# Nanobody substitutions against a Bacteroidota GNAT protein

The target is an acetyltransferase (GNAT) domain-containing protein from Bacteroidota.

Target sequence: MLFRETQVTDIPQLSKVRLSVQENRLSNPALVTAQHYHDYLSRRGKGWLCEVGGTVVGFAIADLQDHSIWALFVHPDYQGQGIGKRLHDLLLRWYFQQTRHAIWLSTGPGTRAAAFYRRQGWHETGRTKSGKIRFEREAD

Starting nanobody, numbered sequentially rather than by an antibody scheme: QLQLVESGGGLVQAGGSMRLSCAASGSISGYTMGWHRQAPGKQRELVAAIEFSGTMWDDSVKGRFTISRDNTKNTVYLQMNSLKVEDTAVYYCARPQILYDDILYWGQGTQVTVSS

Predicted starting complex, target first:
Amino acid sequence: MLFRETQVTDIPQLSKVRLSVQENRLSNPALVTAQHYHDYLSRRGKGWLCEVGGTVVGFAIADLQDHSIWALFVHPDYQGQGIGKRLHDLLLRWYFQQTRHAIWLSTGPGTRAAAFYRRQGWHETGRTKSGKIRFEREAD
Amino acid sequence: QLQLVESGGGLVQAGGSMRLSCAASGSISGYTMGWHRQAPGKQRELVAAIEFSGTMWDDSVKGRFTISRDNTKNTVYLQMNSLKVEDTAVYYCARPQILYDDILYWGQGTQVTVSS
């Protein structure tokens, strides 16, 4: 399996991975467009992906402007193989080379994502108005 | 953290017009922005959203309300025409996280009261 920086030509495969995830399903997938991915990959931050045989199986995208993880997804058939942790670590290494600002995210309570972030040393700092857990992480 | 501050609310007679503004403390260029409202005793609901390339409206306000933005001023507007008593609510500016069906930033709200 190969880990690399995401390019804008990868966007169709990133969308496929996002739509494959059963946890945190989108209620209206049509609202997420290729232009949204392009903006985050070219102007707001940077992305990383994992591929197996030319097929993207996971990705992560940072929003440096908002100081957040915009996306971190792994295809269900490839979960539990350390792909998520490696993508997370690539993202955080790059992010904290750019800034000392704490990074944040939110995710649903009782999800595998929430458990993952706790294991990676993120601190719960509250709840969003929608009831999702807000996590923050500082530079090491 | 992005701060959103609404203004322009107040008391207006039914049939009147009102323009709401939402000032952002940072760039909103390239982000989806929206207006929501919460009437007394009701759930907060989407009124209108504006994307980089398009707009959406709730059906109950389509044709009466217009959402617009000025990215150079980091400001979003809601022009409300032909106001009805049913439009009485607190109006909130918002920036969603579209990839997770969530709202990342809310303003504190501005009251709109439509009297008969």

All structures and outcomes here are computed predictions, with no binding measurements behind them.

## Step 1: Q97I/Y100S/L104D

The Q97I/Y100S/L104D variant is predicted to bind far worse than the starting design, which remains the reference. In the reference CDR3, Q97 and Y100 hydrogen-bond to the target backbone at W70 and L72, respectively. Y100 also lies against target A71 and F73, and L104 against target W104. The substitutions remove an amide, an aromatic ring and a hydrophobic side chain together. The variant cannot be placed reliably, and their separate effects are unknown.

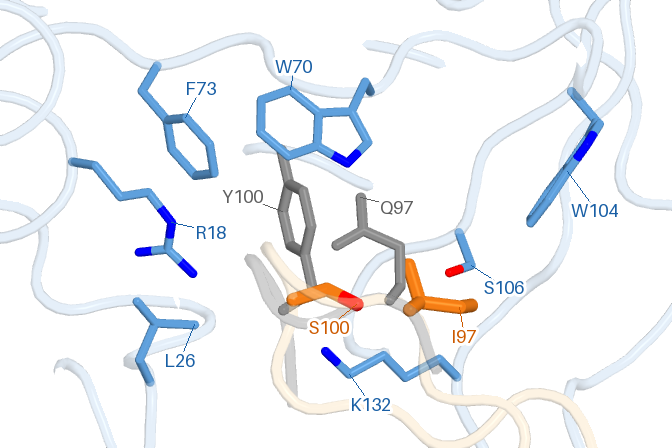
Y100S and Q97I near target W70 and F73, with old side chains gray, new ones orange and target residues blue. Throughout, dashed lines are the polar contacts of just the one model drawn; the text counts only contacts that most of the models share.

## Step 2: L99M

Against this target, L99M is predicted to be a far better binder, and it becomes the reference. This CDR3 position keeps its backbone hydrogen bond to target R18 and its packing with target R18, V32, W70, A71 and F73. Methionine additionally reaches target Y37 and F59, suggesting that a longer, unbranched chain fits this largely hydrophobic pocket better. Nearby, the backbone of binder I103 gains hydrogen bonds to target K129 and S130.

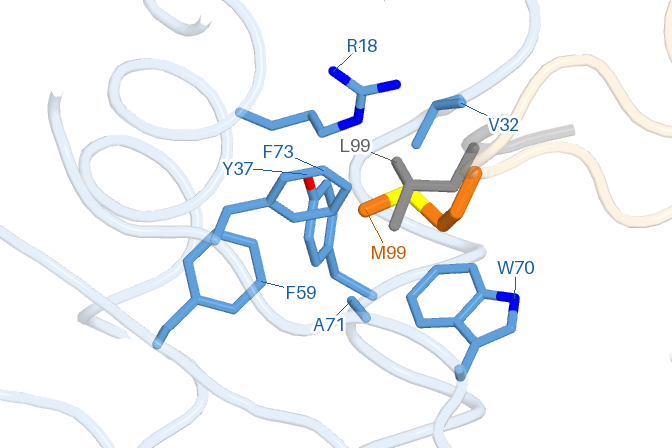
L99M among target R18, V32, Y37, F59, W70, A71 and F73.

## Step 3: S53R/M99E

S53R/M99E appears highly detrimental to predicted binding and is discarded. In the reference, S53 in CDR2 only grazes target Q35, whereas M99 is surrounded by pocket residues. No dependable binding arrangement emerges for the variant. Burying a glutamate among hydrophobic groups is a plausible penalty, although the arginine may contribute.

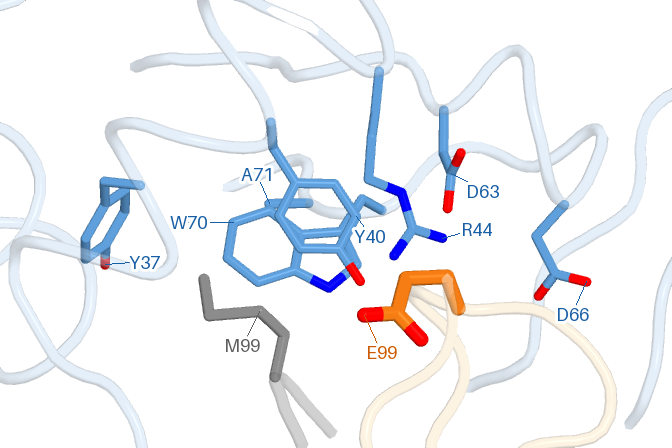
M99E laid onto the earlier design's pose, with target Y37, Y40, W70 and A71.

## Step 4: E51D/M56Y

With E51D/M56Y, predicted binding goes up, and both CDR2 substitutions carry forward. Binder E51 rests against target H36, close to the like charge of target D39. The shorter D51 avoids that close approach and adds a hydrogen bond to target H36. Y56 preserves methionine's contact with target L31 while adding packing and a hydrogen bond with target N28. Either substitution could explain the gain, which comes despite M99 losing target F59 and I98 losing target W70.

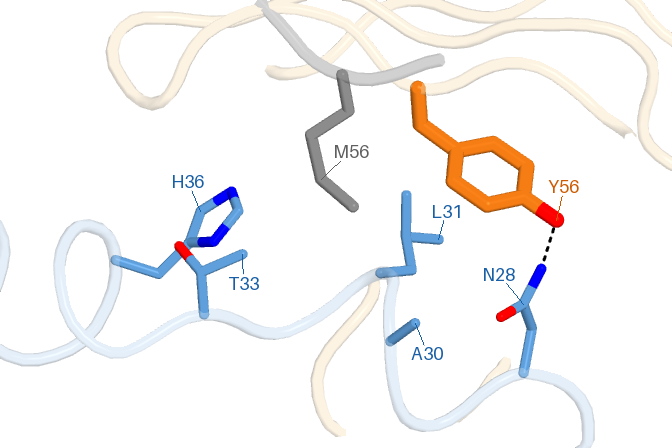
M56Y beside target N28, A30 and L31.

## Step 5: L104V/Y105F

The L104V/Y105F variant is predicted to bind worse and is dropped. In CDR3, L104 spans target W104 and T128, but the shorter valine reaches only the tryptophan. Binder position 105 has only marginal contact with target K129 with either ring, so reduced packing by the valine is the likelier cause.

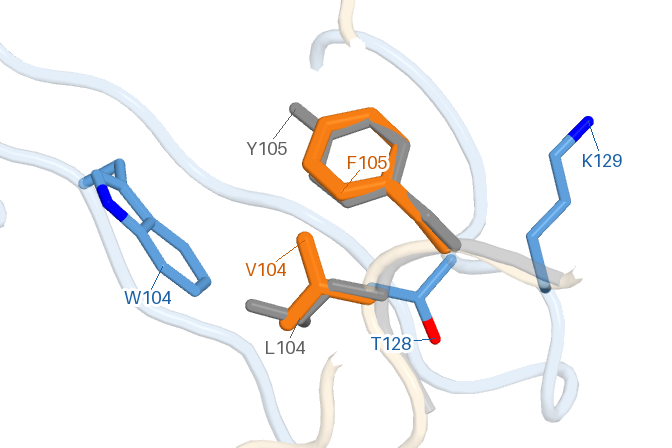
L104V and Y105F with target W104, T128 and K129.

## Step 6: S53T

S53T is modelled as about as good a binder as the reference, which is retained. Serine and threonine at this CDR2 position both sit against target Q35 and H36. The extra methyl group finds no new partner, and binder Y56 loses its packing with target N28 at little apparent cost.

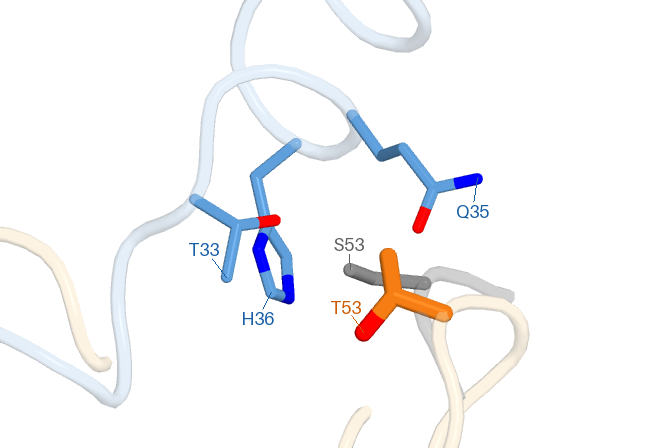
S53T beside target T33, Q35 and H36.

## Step 7: F52D/L104F

F52D/L104F appears strongly detrimental to computed binding and is not kept. In CDR2, position 52 exchanges packing against target D39 for a salt bridge with target R43. In CDR3, F104 holds no stable contact where leucine touches target W104 and T128. Other contacts also disappear, including the hydrogen bond from Y56 to target N28. The salt bridge seems insufficient to offset these losses, though neither substitution is tested alone.

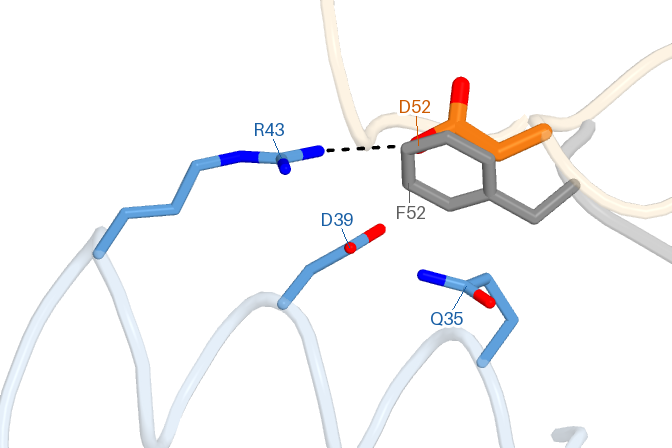
F52D with target Q35, D39 and R43, the old binder laid onto the new pose.

## Step 8: D51Y/F52D/D101Y

With D51Y/F52D/D101Y, predicted binding rises, and all three substitutions enter the reference. Whereas D51 contacts only target H36, Y51 lies across target Q35, H36 and D39 and hydrogen-bonds to the last. D52 gives up the phenylalanine's contact with target D39 and merely brushes target Q35. In CDR3, Y101 rests on target L31, replacing aspartate's packing with target L26 and S27 and its hydrogen bonds to that serine.

Elsewhere, binder T32 gains a hydrogen bond to target H36, and Q97 and I98 gain packing with target W70, although the Y100 backbone loses its bond to target K132. The broad contact of Y51 may help, but the gain belongs to the combination.

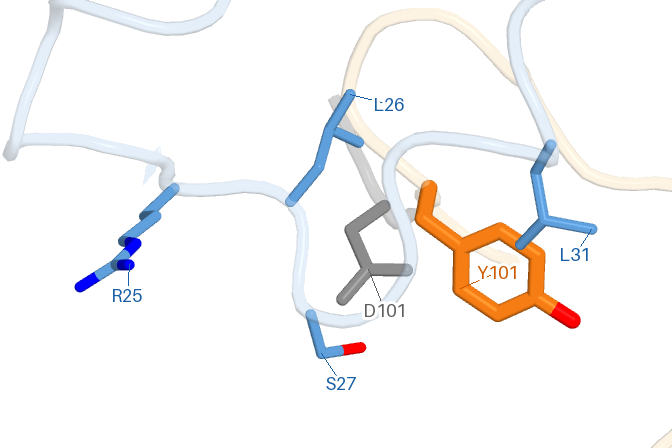
D101Y near target R25, L26, S27 and L31.

## Step 9: I98Q

The I98Q variant is expected to bind far worse and is dropped. I98 in CDR3 nestles against target L31, H36 and W70. Glutamine keeps only the histidine, to which it adds a hydrogen bond. That polar contact apparently cannot replace hydrophobic packing against the leucine and tryptophan.

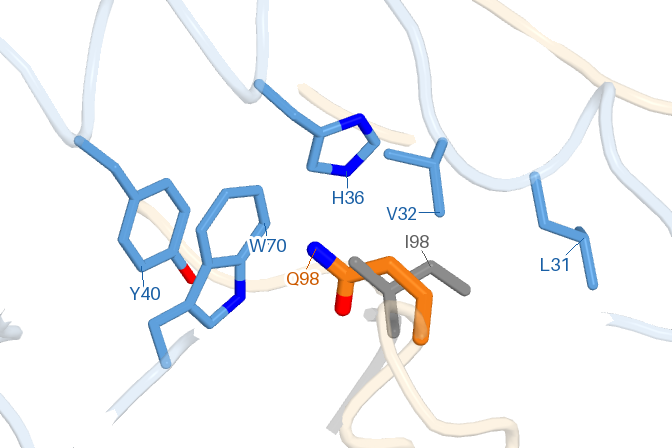
I98Q among target L31, V32, H36 and W70.

## Step 10: D102N

D102N is predicted to be a worse binder than the reference, so aspartate stays. In CDR3, D102 hydrogen-bonds to target S106, T128 and S130. Asparagine loses the bond to target S130 and the packing with target T128, while binder Q97 loses its contacts with target W70. A carboxylate probably suits this cluster of hydroxyl groups, next to the positive target K132, better than a neutral amide does.

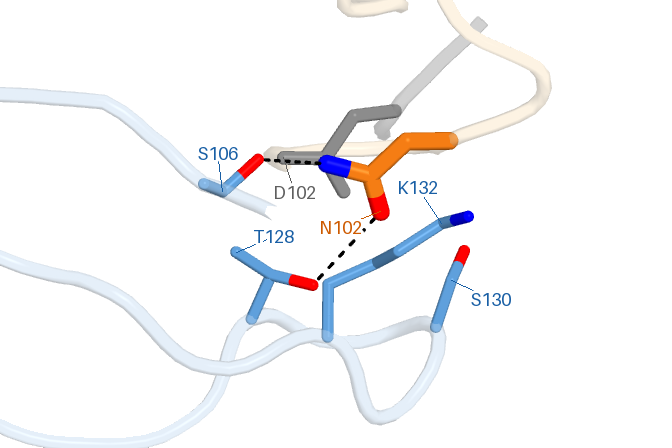
D102N with target S106, T128, S130 and K132.

## Step 11: Y31L/Y51D/I103A

Y31L/Y51D/I103A appears very damaging to modelled binding and is rejected. In CDR1, packing between binder position 31 and target D66 nearly vanishes. D51 hydrogen-bonds to target Y40 in place of tyrosine's broader contacts, and A103 lacks the backbone bonds that I103 makes to target K129 and S130. The nanobody also shifts on the target, so individual losses may reflect that movement as much as local chemistry.

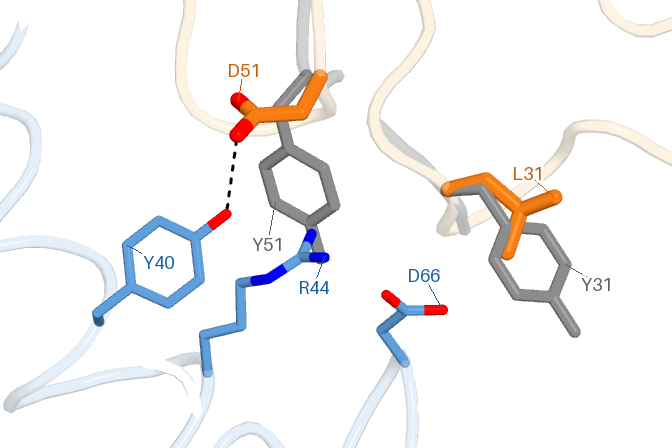
Y51D and Y31L with target Y40, R44 and D66, the old binder laid onto the new pose.

## Step 12: R95G

With R95G, predicted binding falls sharply, and the reference stands. Glycine removes the salt bridge from this CDR3 position to target D66. The nanobody repositions, separating Q97 from target W70 and Y56 from target L31. The charge pair may therefore help orient the binder, although glycine's backbone flexibility could also matter.

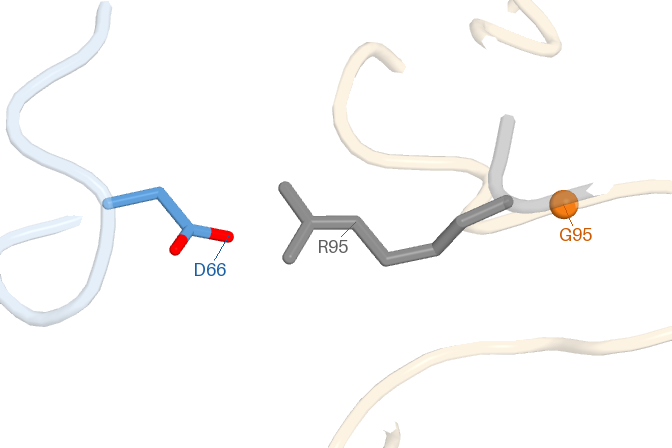
R95G opposite target D66.

## Step 13: T32L

The T32L variant is computed to bind worse and is set aside. T32 in CDR1 hydrogen-bonds to target H36, whereas leucine has no hydroxyl and only skims target L31 and H36. The larger side chain seems to sacrifice a polar contact without supplying useful packing.

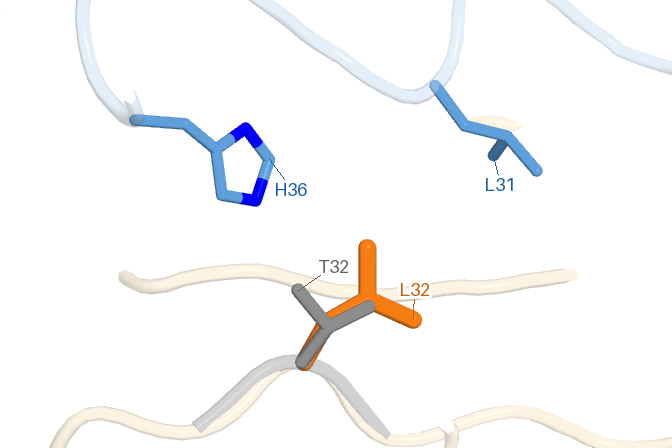
T32L near target L31 and H36.

## Step 14: Y56L/M99V

Y56L/M99V is predicted to be a weaker binder than the reference and is not carried forward. L56 has no persistent contact, forfeiting tyrosine's interactions with target N28 and L31. V99 retains the backbone bond to target R18 and packing with target R18, W70 and A71, but no longer reaches target V32, Y37 or F73. Both smaller side chains cover less of the target, and either could account for the decline.

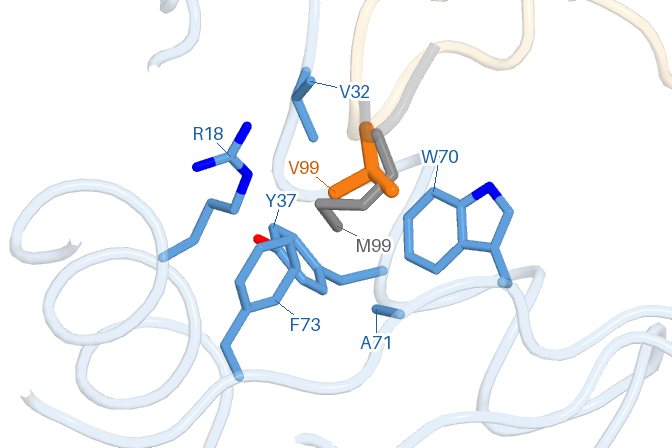
M99V among target R18, V32, Y37, W70, A71 and F73.

## Step 15: G30M

G30M appears inconsequential for predicted binding, so glycine remains. This CDR1 position hydrogen-bonds to target R44 through its backbone, which both residues can do. Methionine adds packing against that arginine, but binder Y31 loses its packing with target D66, and the two effects may cancel.

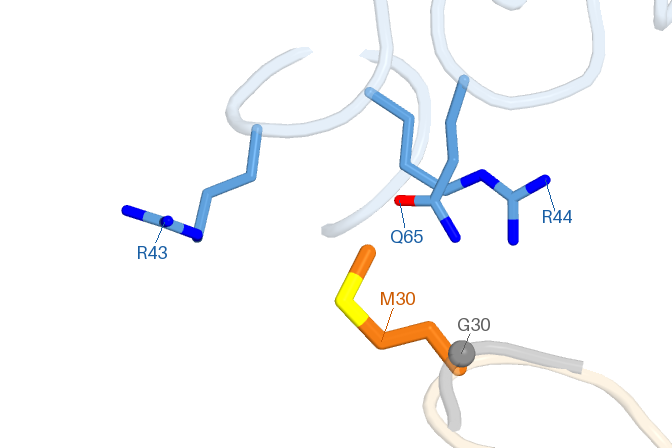
G30M beside target R43, R44 and Q65.

## Step 16: Y51L

With Y51L, computed binding drops steeply, and tyrosine is retained. Leucine still touches target Q35 and H36 but loses both the packing and the hydrogen bond with target D39. A new salt bridge between binder D52 and target R43 does not compensate. This single substitution suggests that tyrosine's reach and hydroxyl matter in the present reference.

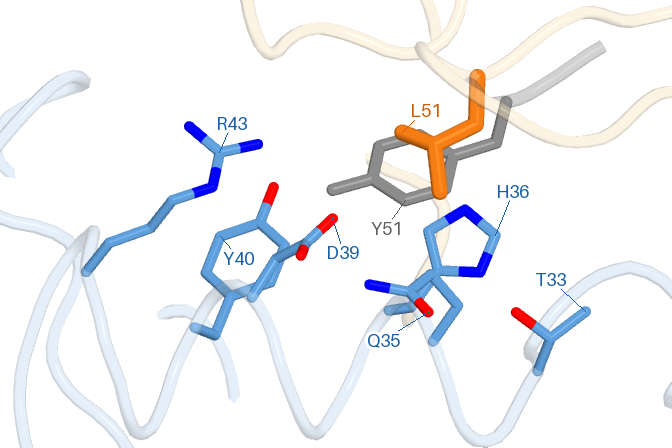
Y51L with target Q35, H36, D39 and R43.

## Step 17: Y100K/L104Y

The Y100K/L104Y variant is predicted to bind far worse and is dropped. Y100 lies against target N24, A71 and F73 and bonds to the backbone of target L72. Lysine replaces these contacts with hydrogen bonds to target I69, S106 and K132, while Q97 and I98 lose packing with target W70. Y104 keeps leucine's partners, target W104 and T128, so loss of the ring at binder position 100 is the more likely, though unproven, cause.

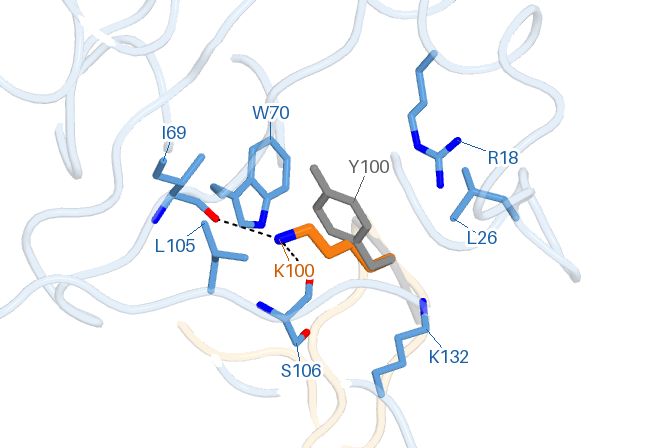
Y100K among target R18, I69, W70, S106 and K132.

## Step 18: Y51D/I98P/L104D

Y51D/I98P/L104D is modelled as a far worse binder, leaving the reference unchanged. Its placement is too uncertain for new contacts to explain the result. In the reference geometry, D51 could face the like charge of target D39, and D104 would put a charge against target W104. Proline could distort CDR3 where I98 meets target L31, H36 and W70.

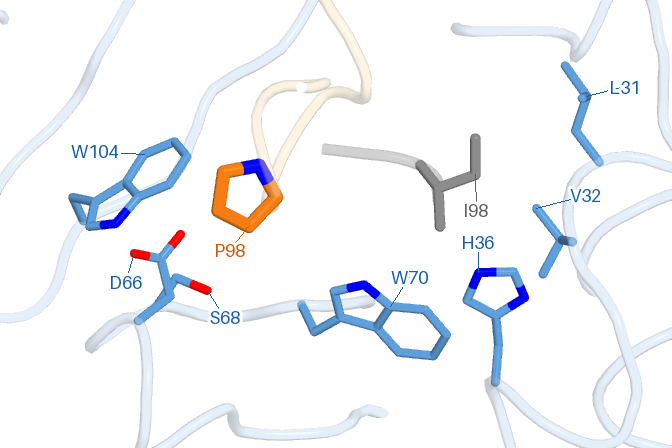
I98P laid onto the earlier design's pose, with target L31, H36, W70 and W104.

## Final design: E51Y/F52D/M56Y/L99M/D101Y

The best design of the series is the step 8 variant, which is predicted to bind far better than the start. It combines the substitutions of steps 2, 4 and 8, with position 51 passing through aspartate to tyrosine.

Final sequence: QLQLVESGGGLVQAGGSMRLSCAASGSISGYTMGWHRQAPGKQRELVAAIYDSGTYWDDSVKGRFTISRDNTKNTVYLQMNSLKVEDTAVYYCARPQIMYYDILYWGQGTQVTVSS

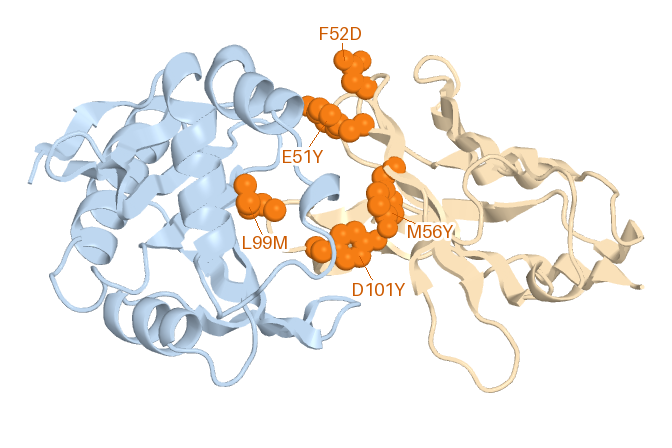
The final complex, with the target pale blue, the binder pale orange and side chains that differ from the start as orange spheres.

## What the predictions favor

The predictions favor a hydrophobic CDR3 core around target W70, A71 and F73. Binder position 99 does best with the long, flexible methionine, and position 98 prefers isoleucine to a polar amide. Tyrosine at 100 and leucine at 104 also seem preferred, although that evidence comes only from combined substitutions.

Around this core, the favored side chains match specific polar partners: R95 with target D66, D102 with target S106, T128 and S130, and T32 with target H36. Binder Q97 and I103 add hydrogen bonds to the target backbone. In CDR2, tyrosines combine packing with hydrogen bonding, Y51 at target D39 and, less certainly in its benefit, Y56 at target N28. G30M and S53T are tolerated without gain.

The predictions argue against removing the charges at binder positions 95 and 102, introducing charges at the hydrophobic contacts, or shortening side chains that reach several target residues. A new hydrogen bond or salt bridge is not by itself a sign of better predicted binding, particularly when it comes at the expense of established packing.